Side chains at the interface of a YopX domain minibinder

The starting design is an 87-residue minibinder that lays a strand and a helix against a YopX protein domain-containing protein from Gammaproteobacteria. All structures here are computed, so every effect on binding is a prediction rather than a measurement.

Target sequence: MIEPILENEFHHDGRGPELKRVVWTYEGKILKGFEYYNPEDVYEERNIKNIILEKVEVFSMAGEEVHGSIVANGETKAAIHRIVDSKWKTQFNPRHIADCEHYQIMFYDEIYDVICKSIVASTGRIVGDKKA

Starting binder sequence: SEEEERFFELFEELKEELEALAEKYGVEIEPSIERDEDGKPALFVVVDAGNGYTMSIRVGFANLEDPYPALLEHIEDFLDRVEAKLQ

The binder's third strand and the loop after it pair with a target strand, with backbone hydrogen bonds joining binder S56, R58 and G60 to target M61, F59 and E57, respectively. At the start of the binder's second helix, A62 rests against target H96 and N63 hydrogen-bonds to target E57. Farther along, binder H74 hydrogen-bonds to target S60, while binder F78, R81 and V82, together with Y53 from the strand, gather around target V66. This design is the first baseline, and a candidate replaces the baseline only by ranking better.

The first candidate, F78Y in the binder's second helix, ranks worse. The phenylalanine lies against target A62 and V66, and with tyrosine the binder cannot be placed reliably. A likely reason is that these nonpolar side chains offer the added hydroxyl no hydrogen bond to repay its loss of water.

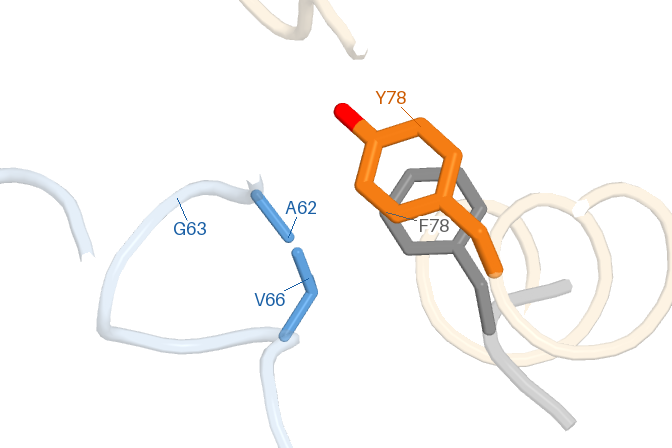
F78Y is shown with the old side chain in gray, the new one in orange, and target A62, G63 and V66 in blue. These views use one predicted model apiece and draw its polar contacts as dashes; the discussion ignores those that don't recur across predictions.

A62S, at the start of that helix, also ranks worse. Alanine meets target H96, whereas the serine variant has no dependable binding geometry. A small polar group may be a poorer partner for the histidine ring than a methyl group.

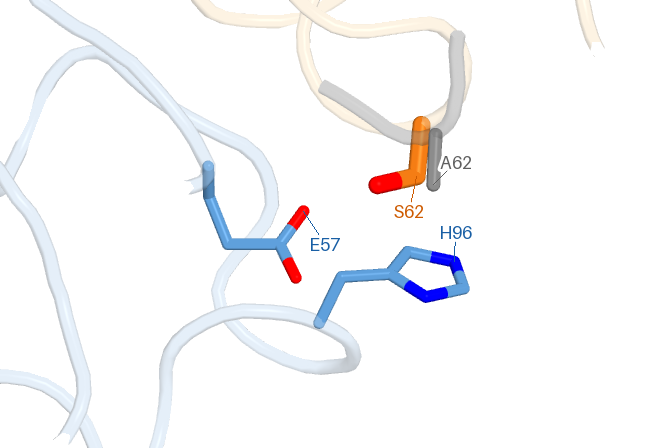
A62S, laid onto the earlier design's pose, appears beside target E57 and H96.

With A62Y at the same position, the design ranks better. Tyrosine keeps the contact with target H96, and its backbone gains a hydrogen bond to target N93. An aromatic ring plausibly gives the histidine more surface to lie against than alanine or serine can. A62Y enters the baseline.

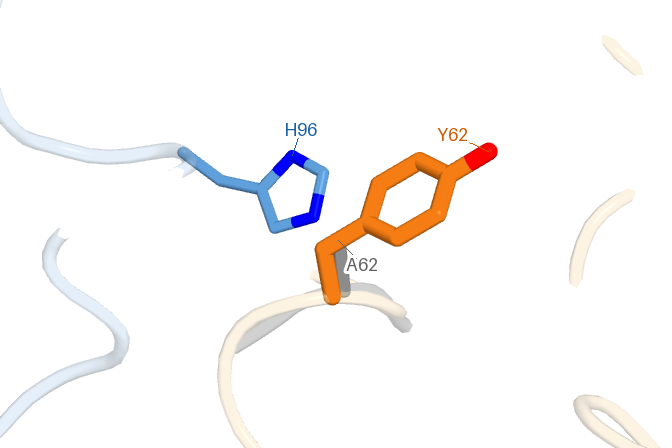
A62Y is drawn next to target H96.

One residue along, N63D ranks far worse. The binder's asparagine hydrogen-bonds to target E57 and sits against target V58 and F92; with aspartate, no convincing complex emerges. The shapes are similar, but aspartate lacks the amide's hydrogen-bond donor and brings a negative charge toward the glutamate, probably turning attraction into repulsion.

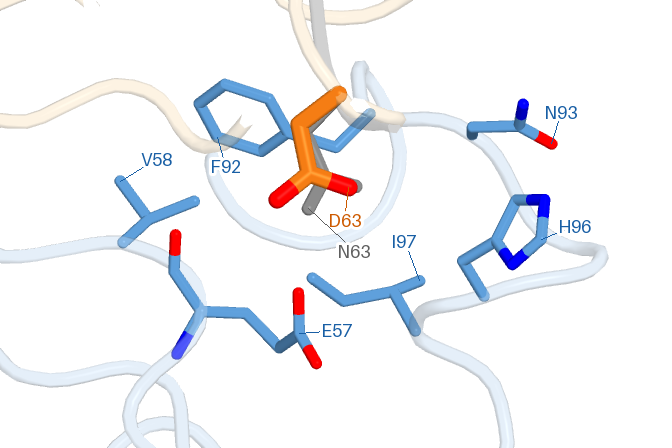
N63D, overlaid on the earlier design's pose, is shown among target E57, V58, F92 and N93.

R58N, in the binder's third strand, ranks about the same, so arginine stays. Both residues touch target F59 and pair with its backbone, although binder E37 loses a contact with target Y26. The tie suggests that arginine's length and charge contribute little here.

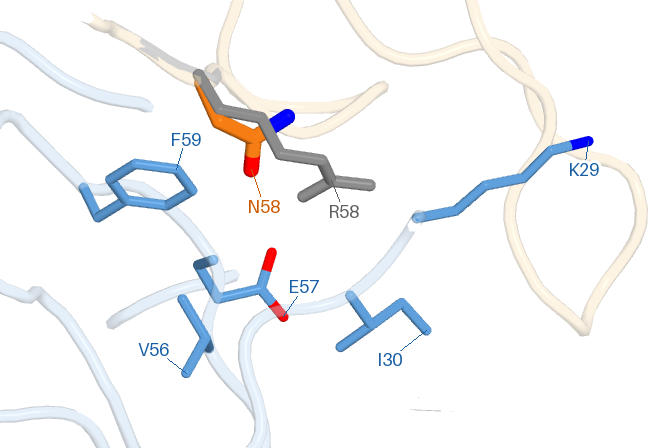
R58N is seen with target I30, E57 and F59.

The substitution R81W, late in the second helix, ranks far worse. Arginine lies against G68 in a target loop, and the tryptophan variant's placement is uncertain. A rigid double ring may be hard to fit where a flexible chain can follow the loop.

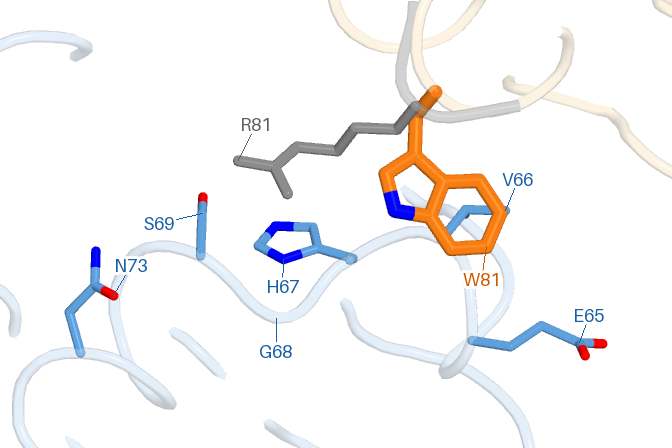
R81W appears alongside target V66, H67, G68 and S69.

S56Q leaves the ranking essentially unchanged and is not kept. This binder strand position retains its backbone hydrogen bond with target M61 but loses one to target S60. Glutamine adds packing against target M61, and binder R81 picks up target V66, so the gains and the loss may cancel.

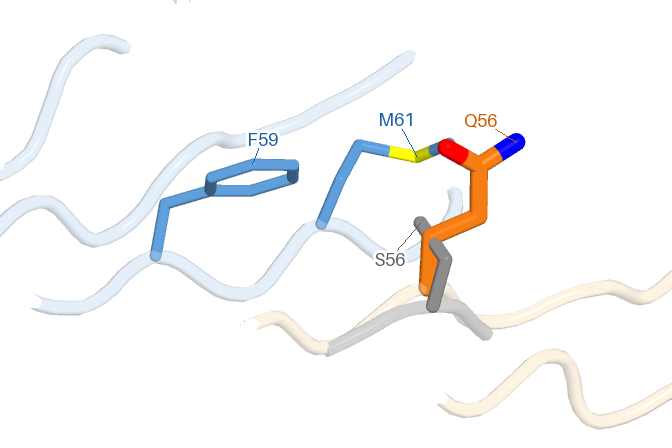
S56Q is drawn with target F59 and M61.

The candidate carrying R81E ranks worse. Where arginine meets target G68, glutamate yields no trustworthy arrangement to inspect. Since glutamate is flexible and much smaller than tryptophan, bulk cannot explain both results; the position may also favor a long reach or a positive charge.

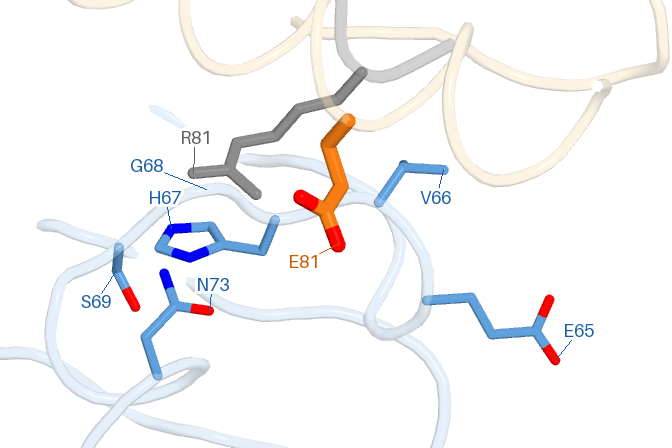
R81E is shown near target E65, V66, H67 and G68.

G60K, in the loop after the binder's third strand, ranks worse. Glycine makes a backbone hydrogen bond with target E57, and lysine leaves the binding mode unresolved. Glycine fits tight spaces and adopts backbone angles that other residues resist, and either property could matter at this turn.

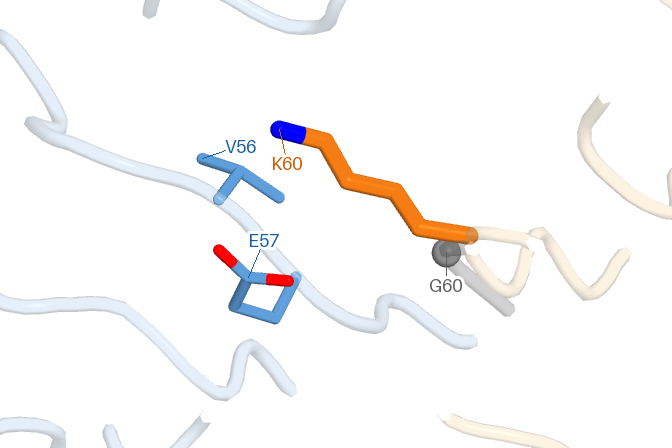
G60K appears with target V56 and E57.

Near the binder's C terminus, K85M ranks worse. Methionine touches target E65 and V66 just as lysine does, while binder V59 loses contact with target F92. Removing a positive charge beside the target glutamate may be the cost, though the local contacts do not settle it.

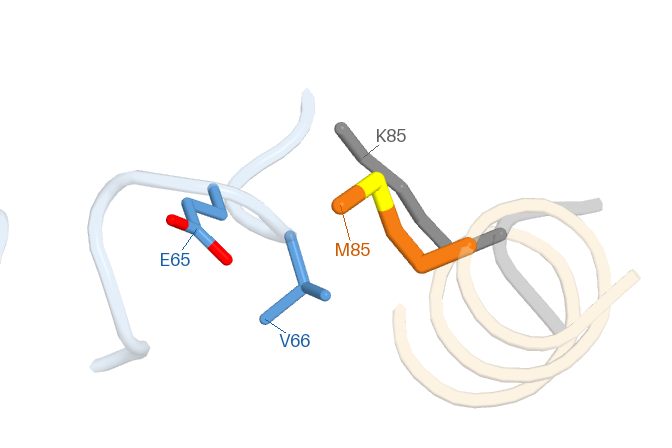
K85M is pictured beside target E65 and V66.

D36N, in the binder's first strand, ranks worse as well. The aspartate only grazes target Y26 and I30, yet the asparagine variant cannot be positioned with confidence. Such faint contacts do not explain the result.

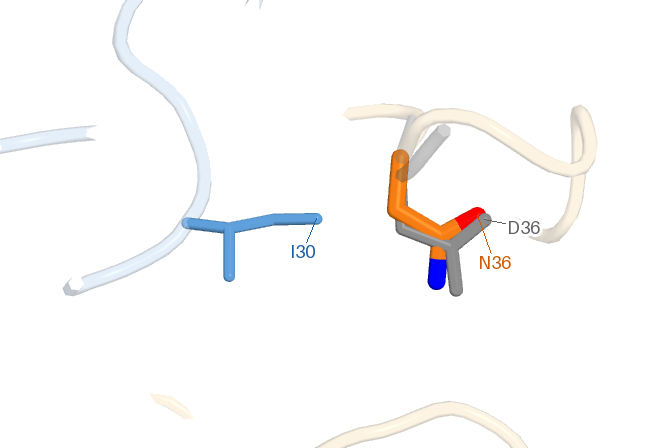
D36N is drawn near target I30.

With R58Y in the third strand, the candidate ranks far better. Tyrosine preserves the backbone pairing and packing with target F59 and also lies against target E57. Elsewhere, binder F44 now reaches target F59, while binder V59 loses target F92. Since asparagine merely matches arginine here, the gain plausibly comes from the broad ring, which may help form an aromatic cluster around target F59. R58Y joins A62Y in the baseline.

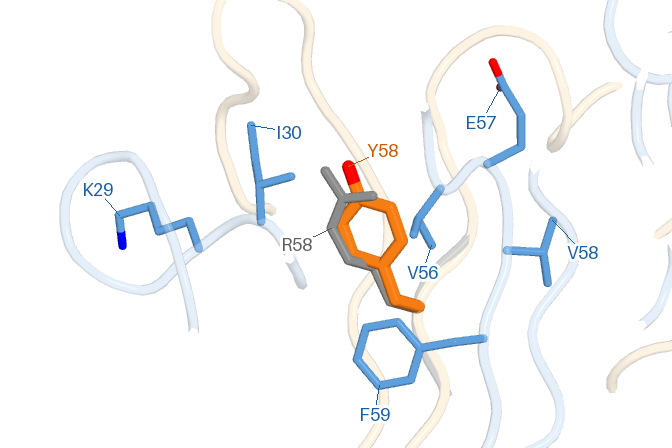
R58Y is shown among target I30, E57, V58 and F59.

P67Y, in the second helix, ranks far better than that new baseline. Proline has no lasting contact with the target, whereas tyrosine hydrogen-bonds to target W88 and nestles against W88, Q91 and F92. Binder D66 gains contacts with target F92 and N93, and binder R81 with target V66. In exchange, binder E65 loses its hydrogen bond to target N93, and binder A70 and K85 part from target Q91 and V66, respectively. Filling an unused aromatic patch probably drives the gain, and removing proline may also ease the helix. P67Y is carried forward.

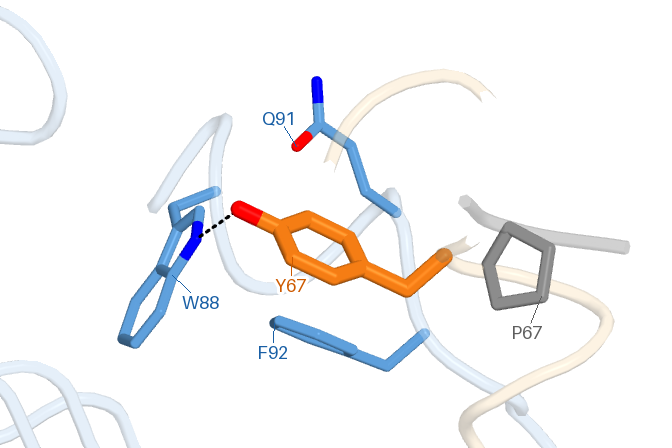
P67Y appears with target W88, Q91 and F92.

N63Q ranks level with the baseline and is set aside. Like asparagine, glutamine hydrogen-bonds to target E57 and the backbone of target N93, and touches target V58 and F92. Taken with the aspartate result, this suggests that a neutral amide matters more than its exact reach.

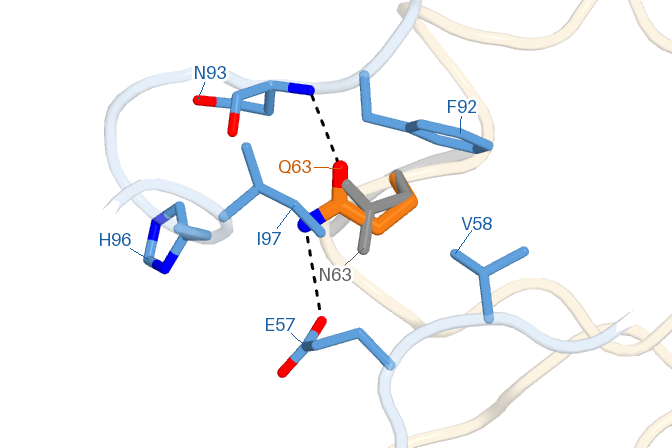
N63Q is seen among target E57, V58, F92 and N93.

The ranking hardly moves with Y53I, and tyrosine remains in the binder's third strand. Isoleucine only brushes target V66, where tyrosine makes fuller contact, and binder R81 loses its contact with that valine too. Other binder residues around the valine may cover it well enough.

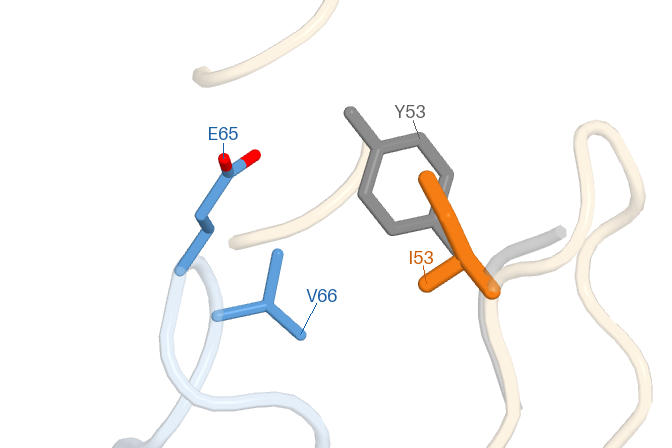
Y53I is drawn beside target E65 and V66.

E34N, in the first strand, ranks about the same and is not adopted. Glutamate skims target G28 and K29, while asparagine hydrogen-bonds to the backbone of K29; meanwhile, binder Y58 loses contact with target I30. A hydrogen bond at the rim may bring little because it replaces one with water.

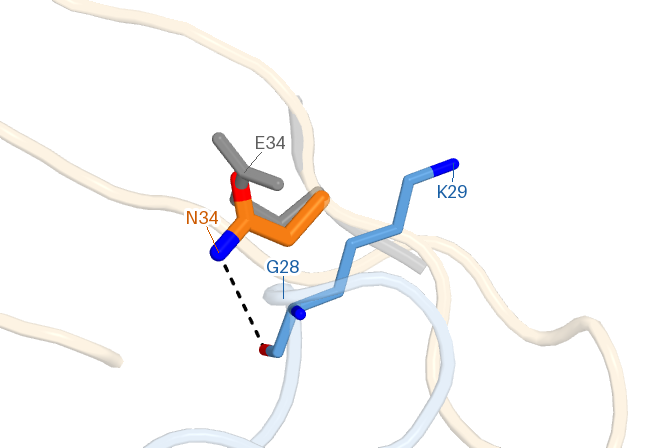
E34N is shown with target G28 and K29.

For E37D, in a binder loop, the ranking is again much the same, and glutamate stays. Either acid makes only glancing contact with target T25 and I30, so shortening the side chain presumably has little to disturb.

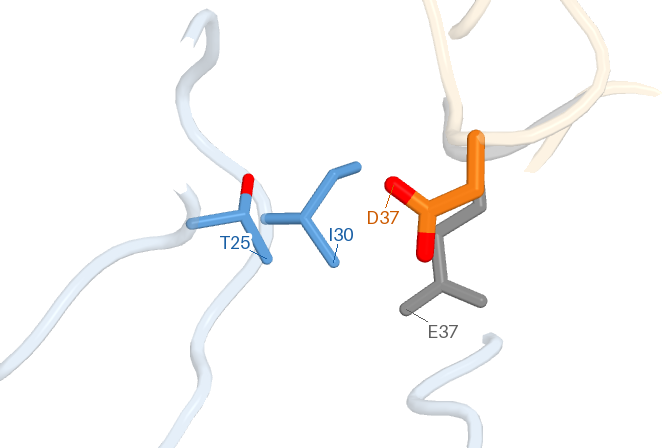
E37D appears near target T25 and I30.

D66E ranks alongside the baseline, which keeps aspartate in the second helix. Both side chains rest against target F92 and N93. With charge and contacts preserved, the site seems to accept an extra methylene without benefiting from it.

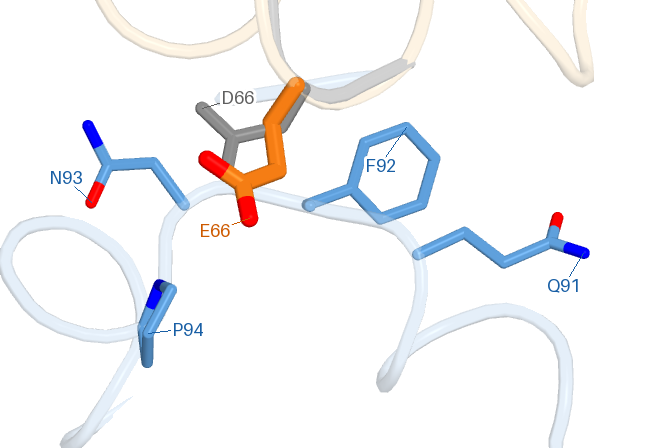
D66E is pictured with target Q91, F92, N93 and P94.

R81K makes no appreciable difference to the ranking, and arginine is retained. Lysine gives up a hydrogen bond to the backbone of target V66, but still touches V66 and G68 and adds target H67. Unlike tryptophan and glutamate, tried on an earlier baseline, it shares arginine's long, flexible, positively charged character, which may be what this loop favors.

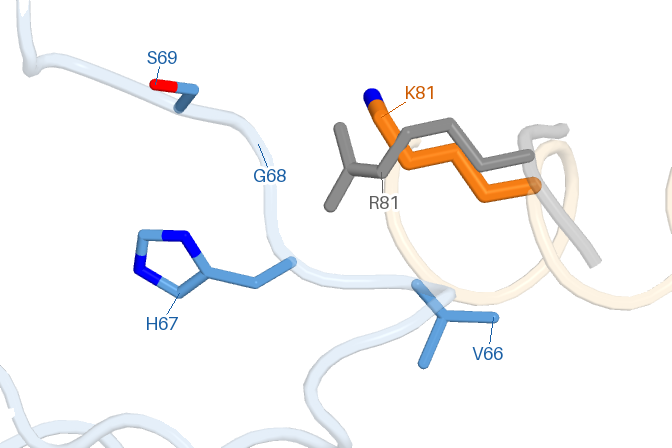
R81K is drawn beside target V66, H67, G68 and S69.

The best design overall carries R58Y+A62Y+P67Y. It ranks far better than the start, and its interface is predicted with confidence.

Final binder sequence: SEEEERFFELFEELKEELEALAEKYGVEIEPSIERDEDGKPALFVVVDAGNGYTMSIYVGFYNLEDYYPALLEHIEDFLDRVEAKLQ

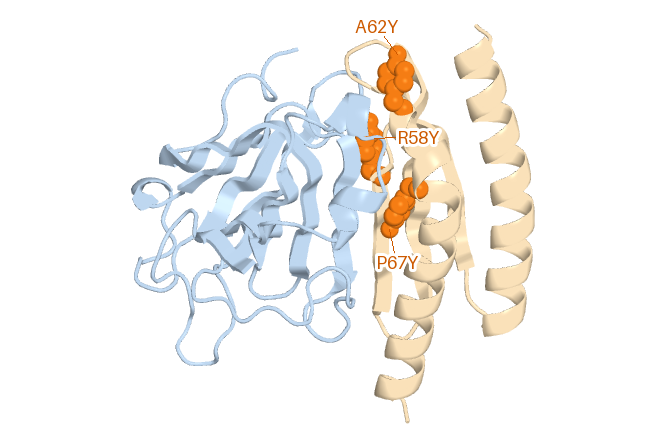
The whole final complex shows the target in pale blue, the binder in pale orange, and the side chains that differ from the start as orange spheres.

Against this target, the predictions favor a binder that pairs its backbone at positions 56, 58 and 60 with the target strand from E57 to M61 and sets aromatic side chains around that pairing. Tyrosine is favored at binder position 58 against target F59, at 62 against target H96, and at 67 against target W88, Q91 and F92, with the largest predicted gains at 58 and 67. Binder position 63 does best with a neutral amide facing target E57. Along the helix, the favored design keeps binder H74 bonded to target S60, phenylalanine at 78 against target V66, arginine or lysine at 81, and lysine at 85.

The predictions argue against acids at binder positions 63 and 81, tryptophan at 81, serine at 62, an added hydroxyl at 78 and methionine at 85. They also favor glycine over lysine at 60 and, for reasons the contacts leave open, aspartate over asparagine at 36. Binder positions 34, 37, 53, 56 and 66 tolerate the substitutions tried, with little change in predicted binding.